# Substitutions in a minibinder against tRNA-specific adenosine deaminase

The target was a tRNA-specific adenosine deaminase from the Terrabacteria group.

Target sequence: MHDTFMRAALNEAEKAFIKNEVPVGCVAVKNGKIIARAHNLRETLADPLAHAEIICMKKAAKKLGGWHLHKVALYTTLEPCLMCAGAIIHARIKEVYFGAKDQKSGSSKILIKNKVKTKKGILQKECGEIIKTFFKNLRRGARAAYSARLESVSASNGTVGSNPTLSE

Starting binder sequence: DSELYAVELRRSKQFFNVLVDMKAALNENPSEELQRLYDFMTKGYEDFAEYVEELEEELLEEEAEEEEEQQ

Backbone model:
Amino acid sequence: MHDTFMRAALNEAEKAFIKNEVPVGCVAVKNGKIIARAHNLRETLADPLAHAEIICMKKAAKKLGGWHLHKVALYTTLEPCLMCAGAIIHARIKEVYFGAKDQKSGSSKILIKNKVKTKKGILQKECGEIIKTFFKNLRRGARAAYSARLESVSASNGTVGSNPTLSE
Amino acid sequence: DSELYAVELRRSKQFFNVLVDMKAALNENPSEELQRLYDFMTKGYEDFAEYVEELEEELLEEEAEEEEEQQ
């Protein structure tokens, strides 16, 4: 099911978000099974090629023991850029699904011209919103309202135990 | 099972939304104390997200096996 796989890619995008990476996530699917997951790590790895799609394809190839990914479908939260589109074609991937359109750098047309089955708009709202929120947050930084520093001991009043993931 | 996965996934999304709000607060008013809490919580989130991935993989494996048996 397309929504299930795109939601897994979105979960990867969320991991990128909390690392202060552009929140793009990707999964590789073969025979209804996710065989690789990745998210953007450009800043973390200091690597301009460390896009979610590139990392995901590398992991899939390693798991399958070969560079041919012709039986793999790729789900990515943002329209692939030119670099990733070229890599997808070179890897012989036949199916690409993406969430949000990338008006600036998107290159899905080259996938279509090269006979890659391409479908957009899967979980489009959520995939687009995580990107928008990320860049909005970057622009909010360094605001002059330092009053939150004043007696910010309210964080030390912590409501420990109300969230099961925080009950440690 | 699919019910457990659905519940845990919802909890993971709620946890993420809290982190988004904390990140926005840090960007507006940096605080060493809030940053340490954020860092602590992101480690917990990553562990929980990995657990949810394991549940998802089990569910997808079961669905693939059922399709093979019926087809």

All structures and binding effects described here were predicted by computation, and none was measured in the laboratory.

## 1. Mutant V20S

When introduced into the starting binder, V20S impaired predicted binding. The substitution replaced a branched hydrophobic side chain in helix 1 with a small polar one. Neither design could be placed reliably on the target, so no contact could account for the difference. The starting binder remained the parent.

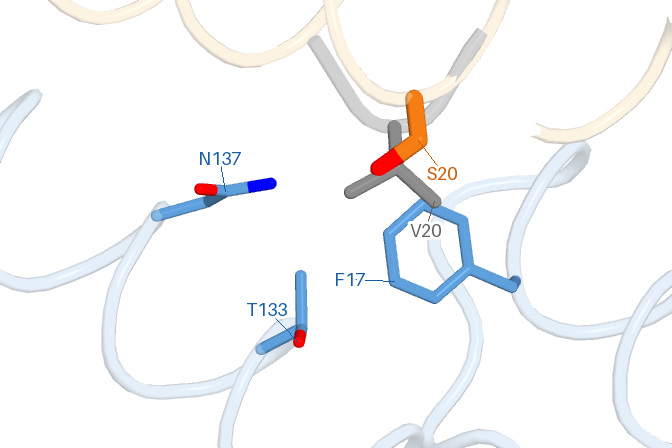
V20S near target Phe17, Thr133 and Asn137, with the old side chain in gray, the new one in orange and target residues in blue. Here and below, any dashes link polar atoms that lie close in one sampled model; the text goes by what most predictions agree on, which may be fewer bonds.

## 2. Mutant F16H/N29L

The pair F16H/N29L tended to worsen modelled binding. It put a more polar ring into helix 1 and a hydrophobic side chain into the loop between the binder's helices. The binding mode stayed uncertain, and the parent was kept.

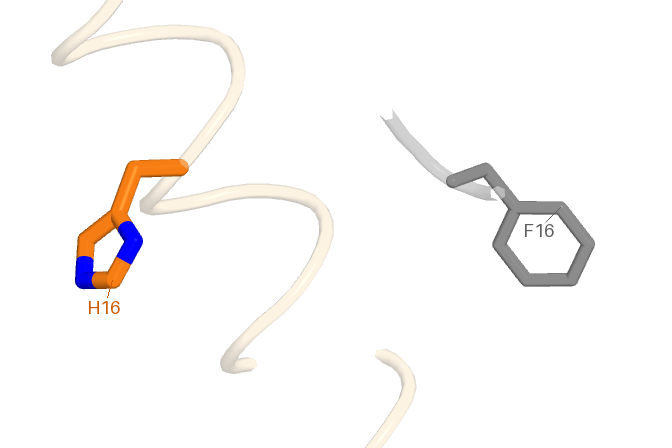
F16H in the superimposed binders, with no target residue close enough to be drawn.

## 3. Mutant E28F/Y38A

With E28F/Y38A, predicted binding went down. Helix 1 exchanged a negative charge for an aromatic ring, while helix 2 lost a ring. Without a dependable model of the complex, neither change could be tied to the interface. Both were dropped.

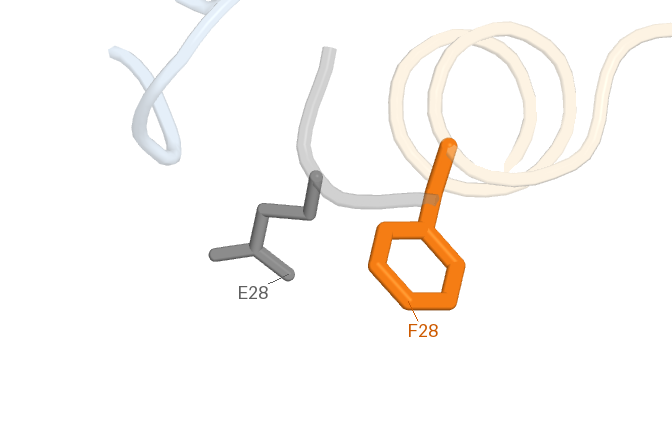
E28F in the superimposed binders, with no target residue within drawing range.

## 4. Mutant K13V/T42S/E53A

Introducing K13V/T42S/E53A weakened computed binding. The mutant lacked a charge on each helix and the methyl group of binder Thr42. Its position on the target was unresolved, leaving the loss unexplained, and the parent was retained.

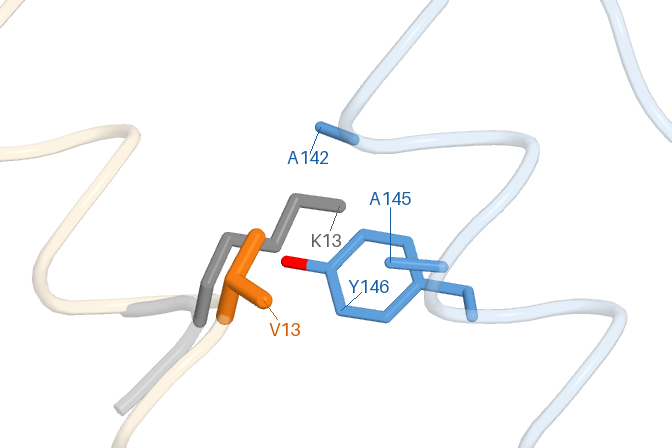
K13V in the superimposed binders, near target Ala142, Ala145 and Tyr146.

## 5. Mutant N29I

N29I tended to leave predicted binding about where it was. Replacing a polar amide with a branched hydrocarbon in the binder's loop did not produce a well-defined complex. The substitution was not carried forward.

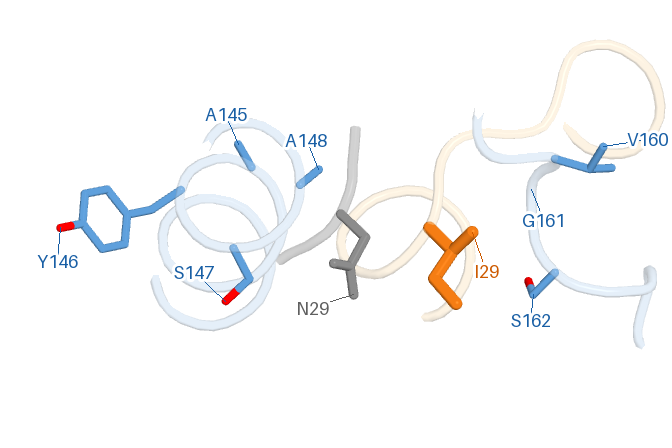
N29I with nearby target residues, including Ala145, Tyr146, Ser147 and Val160.

## 6. Mutant K23E/Y38R/F48L

Modelled binding fell with K23E/Y38R/F48L. The mutant reversed a charge in helix 1 and exchanged aromatic residues in helix 2 for arginine and leucine. There were again no trustworthy contacts to interpret, and the parent stood.

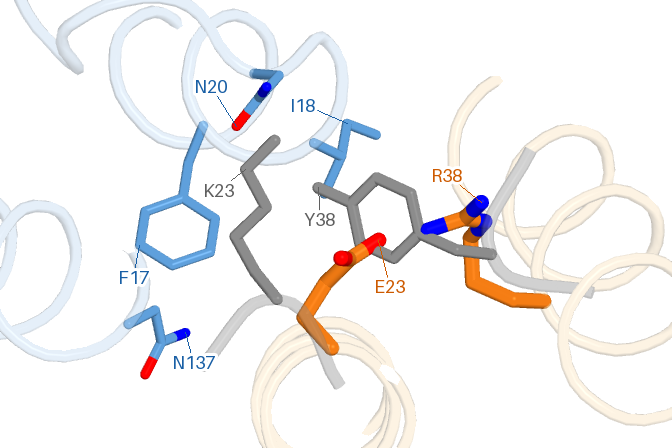
K23E and Y38R near target Phe17, Ile18, Asn20 and Asn137.

## 7. Mutant F16Y/E28Y/E56K

When placed in the parent, F16Y/E28Y/E56K impaired predicted binding. It added a hydroxyl to the ring at binder position 16, removed the acid at 28 and reversed the charge at 56. The docking remained ambiguous, and the set was discarded.

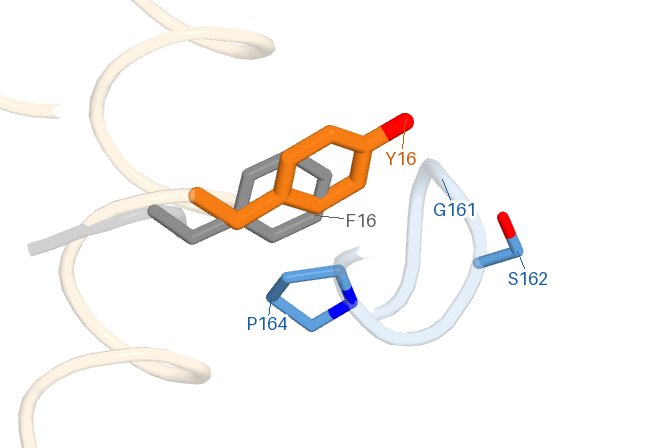
F16Y in the superimposed binders, near target Gly161, Ser162 and Pro164.

## 8. Mutant F16L/E46L

The combination F16L/E46L tended to reduce computed binding. Leucine replaced an aromatic residue in helix 1 and an acidic one in helix 2. No credible interface emerged, and the effects of the two could not be separated. The starting binder was still the parent.

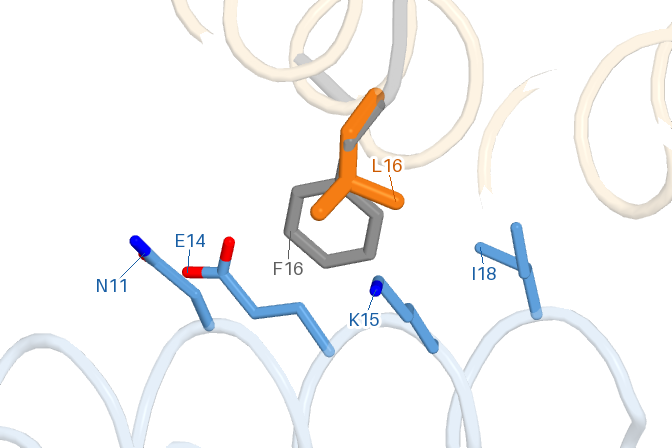
F16L in the superimposed binders, near target Asn11, Glu14, Lys15 and Ile18.

## 9. Mutant A24G/E56Q

With A24G/E56Q, predicted binding went up, and the binder took on a well-defined position on the target. In helix 2, binder Gln56 lay against target Thr4 and formed a hydrogen bond with its backbone. In helix 1, binder Gly24 only grazed target Asn137 and Arg140.

Unlike a charged glutamate, glutamine can donate a hydrogen bond as well as accept one, which may have suited the target backbone. Removing the alanine methyl may also have let helix 1 approach more closely. Neither substitution was tested alone, and the mutant became the parent with both.

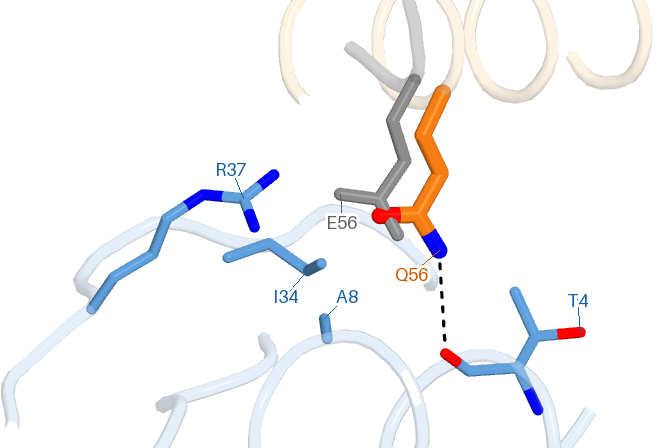
E56Q with target Thr4, Ala8, Ile34 and Arg37.

## 10. Mutant N27M/P30G/L60I

Introduced together, N27M/P30G/L60I improved modelled binding. Binder Asn27 had formed a hydrogen bond with the backbone of target Asn137, whereas Met27 rested against target Asn137, Leu138 and Gly141. A flexible nonpolar side chain plausibly fitted this stretch of helix, where glycine leaves room for a close approach.

Binder loop position 30 made no persistent target contact as either proline or glycine. Binder Leu60 had touched target Thr4, Phe5 and Ile34, but Ile60 kept a clear contact only with Thr4. Elsewhere, binder Lys23 came to lie against target Phe17. The gain could not be assigned to one substitution, and all three were carried forward.

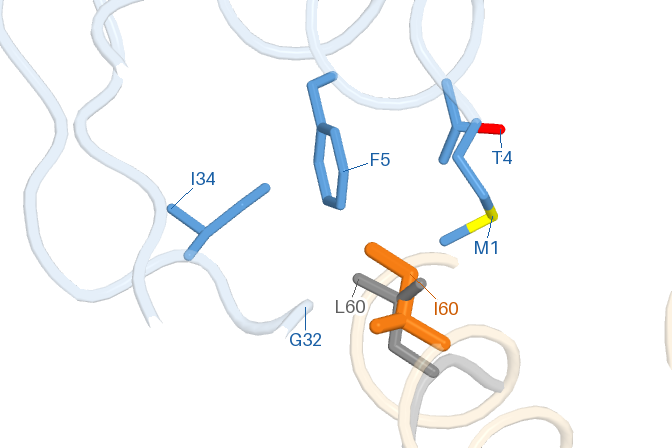
L60I with target Met1, Thr4, Phe5, Gly32 and Ile34.

## 11. Mutant E28A

E28A worsened predicted binding severely. In the parent, Glu28 at the end of helix 1 formed a salt bridge with target Arg140. Alanine has neither the charge nor the reach for this, and the mutant could no longer be positioned with confidence. Because the substitution came alone, the result suggested that the salt bridge helped anchor this end of the binder. The parent was kept.

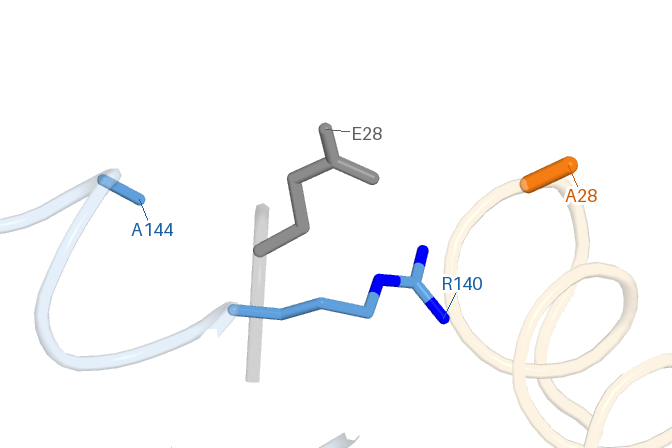
E28A in the superimposed binders, with target Arg140 and Ala144.

## 12. Mutant Y5L/E28P

Computed binding dropped sharply with Y5L/E28P, and the defined binding mode was lost. Binder Tyr5 had only brushed target Arg7, whereas binder Glu28 had paired with target Arg140. Proline removed that charge and may also have distorted the end of the helix. Given the result with E28A, losing the glutamate was probably sufficient, so little could be inferred about Leu5. Neither substitution was kept.

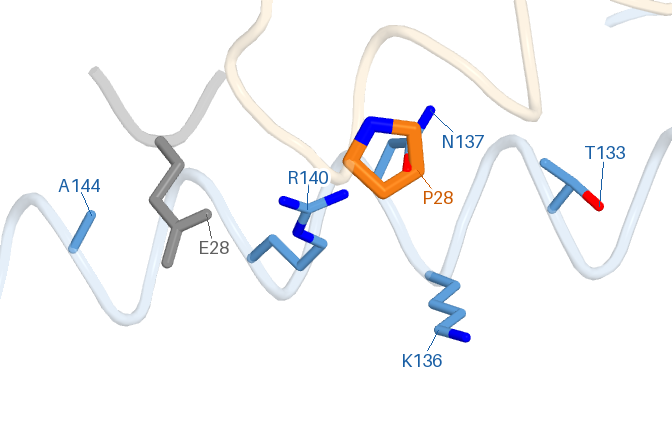
E28P in the superimposed binders, with target Thr133, Lys136, Asn137, Arg140 and Ala144.

## 13. Mutant L9I

When introduced into the parent, L9I impaired predicted binding. Leucine and isoleucine at this helix 1 position both lay against target Arg7, but contacts shifted elsewhere. Binder Lys13 lost its salt bridge with target Glu14, binder Leu19 left target Ile18, and binder Gln56 lost its hydrogen bond to the backbone of target Thr4.

New contacts between binder Ile60 and target Phe5, and between binder Glu63 and target Met1, apparently did not compensate. Isoleucine branches closer to the backbone than leucine and may have altered how the helices sat on the target. Leu9 was retained.

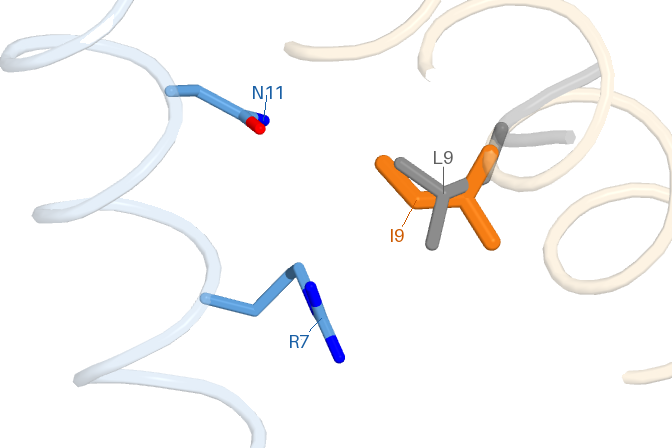
L9I with target Arg7 and Asn11.

## 14. Mutant F16M/L19Q

The pair F16M/L19Q greatly weakened modelled binding. In the parent, Phe16 fitted against target Glu14, Phe17, Ile18 and Ile130, with binder Leu19 also covering Ile18. Methionine lacks the broad, rigid face of the ring, and glutamine brought a polar amide to a largely hydrophobic patch. Either change might explain why the mutant had no reliable placement. The parent was unchanged.

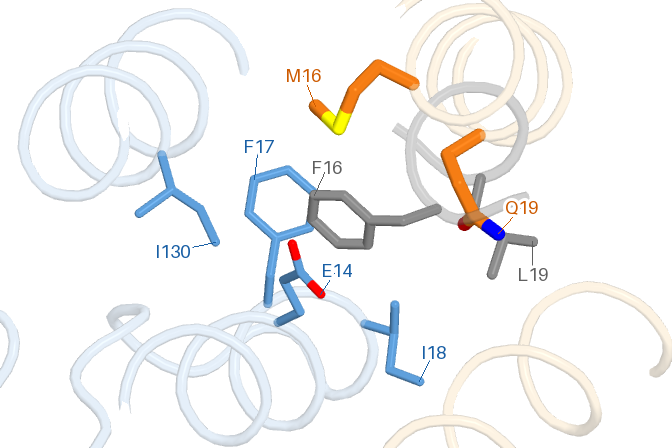
F16M and L19Q in the superimposed binders, with target Glu14, Phe17, Ile18 and Ile130.

## 15. Mutant F16L/E53D/I60P

With F16L/E53D/I60P, predicted binding fell steeply, and the complex became ill-defined. Binder position 16 again lost the ring that had met target Phe17 and its neighbors. Binder Glu53 had formed salt bridges with target Lys15 and Arg37, despite lying near the like charge of target Glu12, and the shorter aspartate may not have reached those partners. Proline in place of binder Ile60, which had touched target Thr4, probably disrupted helix 2. The contributions could not be separated, and the set was rejected.

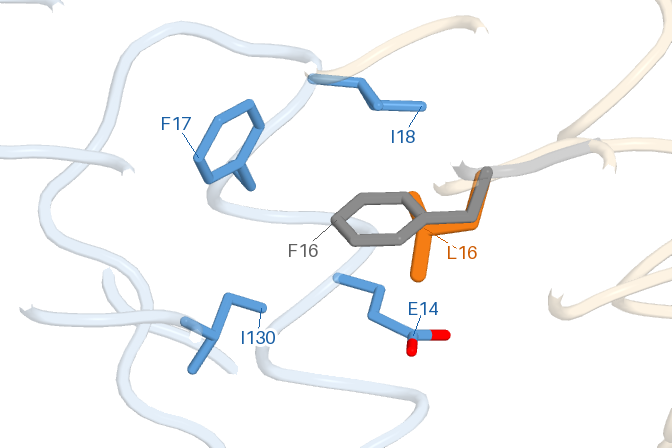
F16L in the superimposed binders, with target Glu14, Phe17, Ile18 and Ile130.

## 16. Mutant A64L

Introducing A64L improved computed binding. Ala64, late in binder helix 2, had made no lasting contact, whereas Leu64 reached target Gly32 and Lys33. The longer side chain probably extended the interface by covering the exposed glycine backbone and the hydrocarbon portion of the lysine. The gain came even though binder Lys23 lost contact with target Phe17 and binder Met27 with target Asn137. This mutant became the parent.

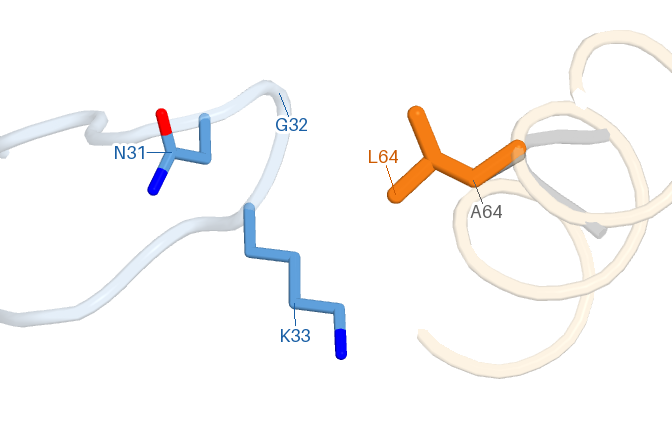
A64L with target Asn31, Gly32 and Lys33.

## 17. Mutant K13Q/E46L

K13Q/E46L tended to strengthen predicted binding. Binder Lys13 had formed a salt bridge with target Glu14, while Gln13 made only glancing contact with target Arg7 and Glu126. Binder Glu46 had rested against target Ile18, and Leu46 covered both Ile18 and Lys15. Elsewhere, a contact between binder Ile60 and target Ile34, seen in the immediate parent, was lost.

Leucine plausibly suited target Ile18 better than a carboxylate did, and glutamine may have eased repulsion from target Arg7, but neither was tested alone. E46L had also appeared in the unsuccessful mutant 8, although there it came with F16L and a different parent. Both substitutions were kept.

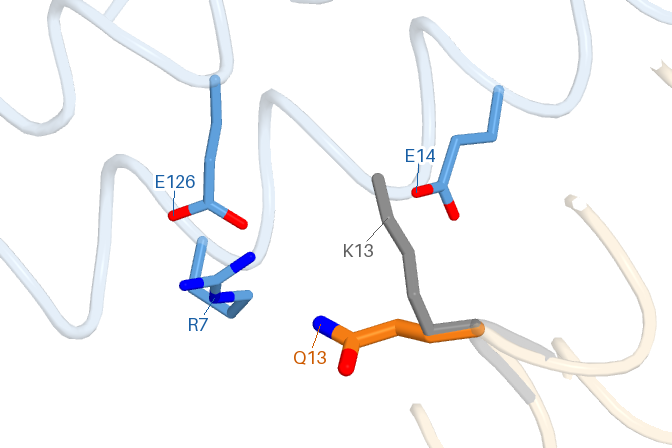
K13Q with target Arg7, Glu14 and Glu126.

## The final design and the target's preferences

The best design overall was mutant 17, which carried K13Q/A24G/N27M/P30G/E46L/E56Q/L60I/A64L. It had a confidently modelled interface and was predicted to bind far better than the starting binder.

Final binder sequence: DSELYAVELRRSQQFFNVLVDMKGALMENGSEELQRLYDFMTKGYLDFAEYVEELQEELIEEELEEEEEQQ

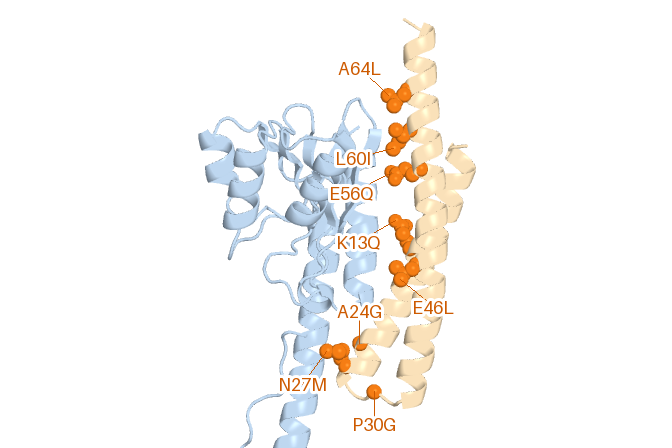
The whole final complex, with the target in pale blue, the binder in pale orange and side chains that differ from the start as orange spheres.

The predictions favored hydrophobic coverage of target Phe17 and Ile18. Binder Phe16 contacted both, Val20 met Phe17, and Leu19, Thr42, Tyr45 and Leu46 surrounded Ile18. Binder Tyr38 added a hydrogen bond to the backbone of target Ile18, and Tyr45 one to target Glu14. Every mutant that replaced Phe16 fared worse, although each also carried other substitutions.

On either side of this patch, the models favored acidic side chains long enough to reach the target's basic residues. Binder Glu28 paired with target Arg140, Glu53 with target Lys15 and Arg37, and Glu57 with Arg37. Of these, only Glu28 was tested alone. The salt bridge from binder position 13 to target Glu14 appeared dispensable.

At the edges, the predictions favored leucine at binder position 9 against target Arg7, and at position 64 against target Gly32 and Lys33. With support only from combined substitutions, they also favored glycine at binder position 24, methionine at 27 against target Leu138 and Gly141, and glutamine at 56 for the backbone of target Thr4. They argued against removing the acid at binder position 28, placing isoleucine at 9 or serine at 20, and, less directly, giving up the phenylalanine at 16 or putting proline into either helix.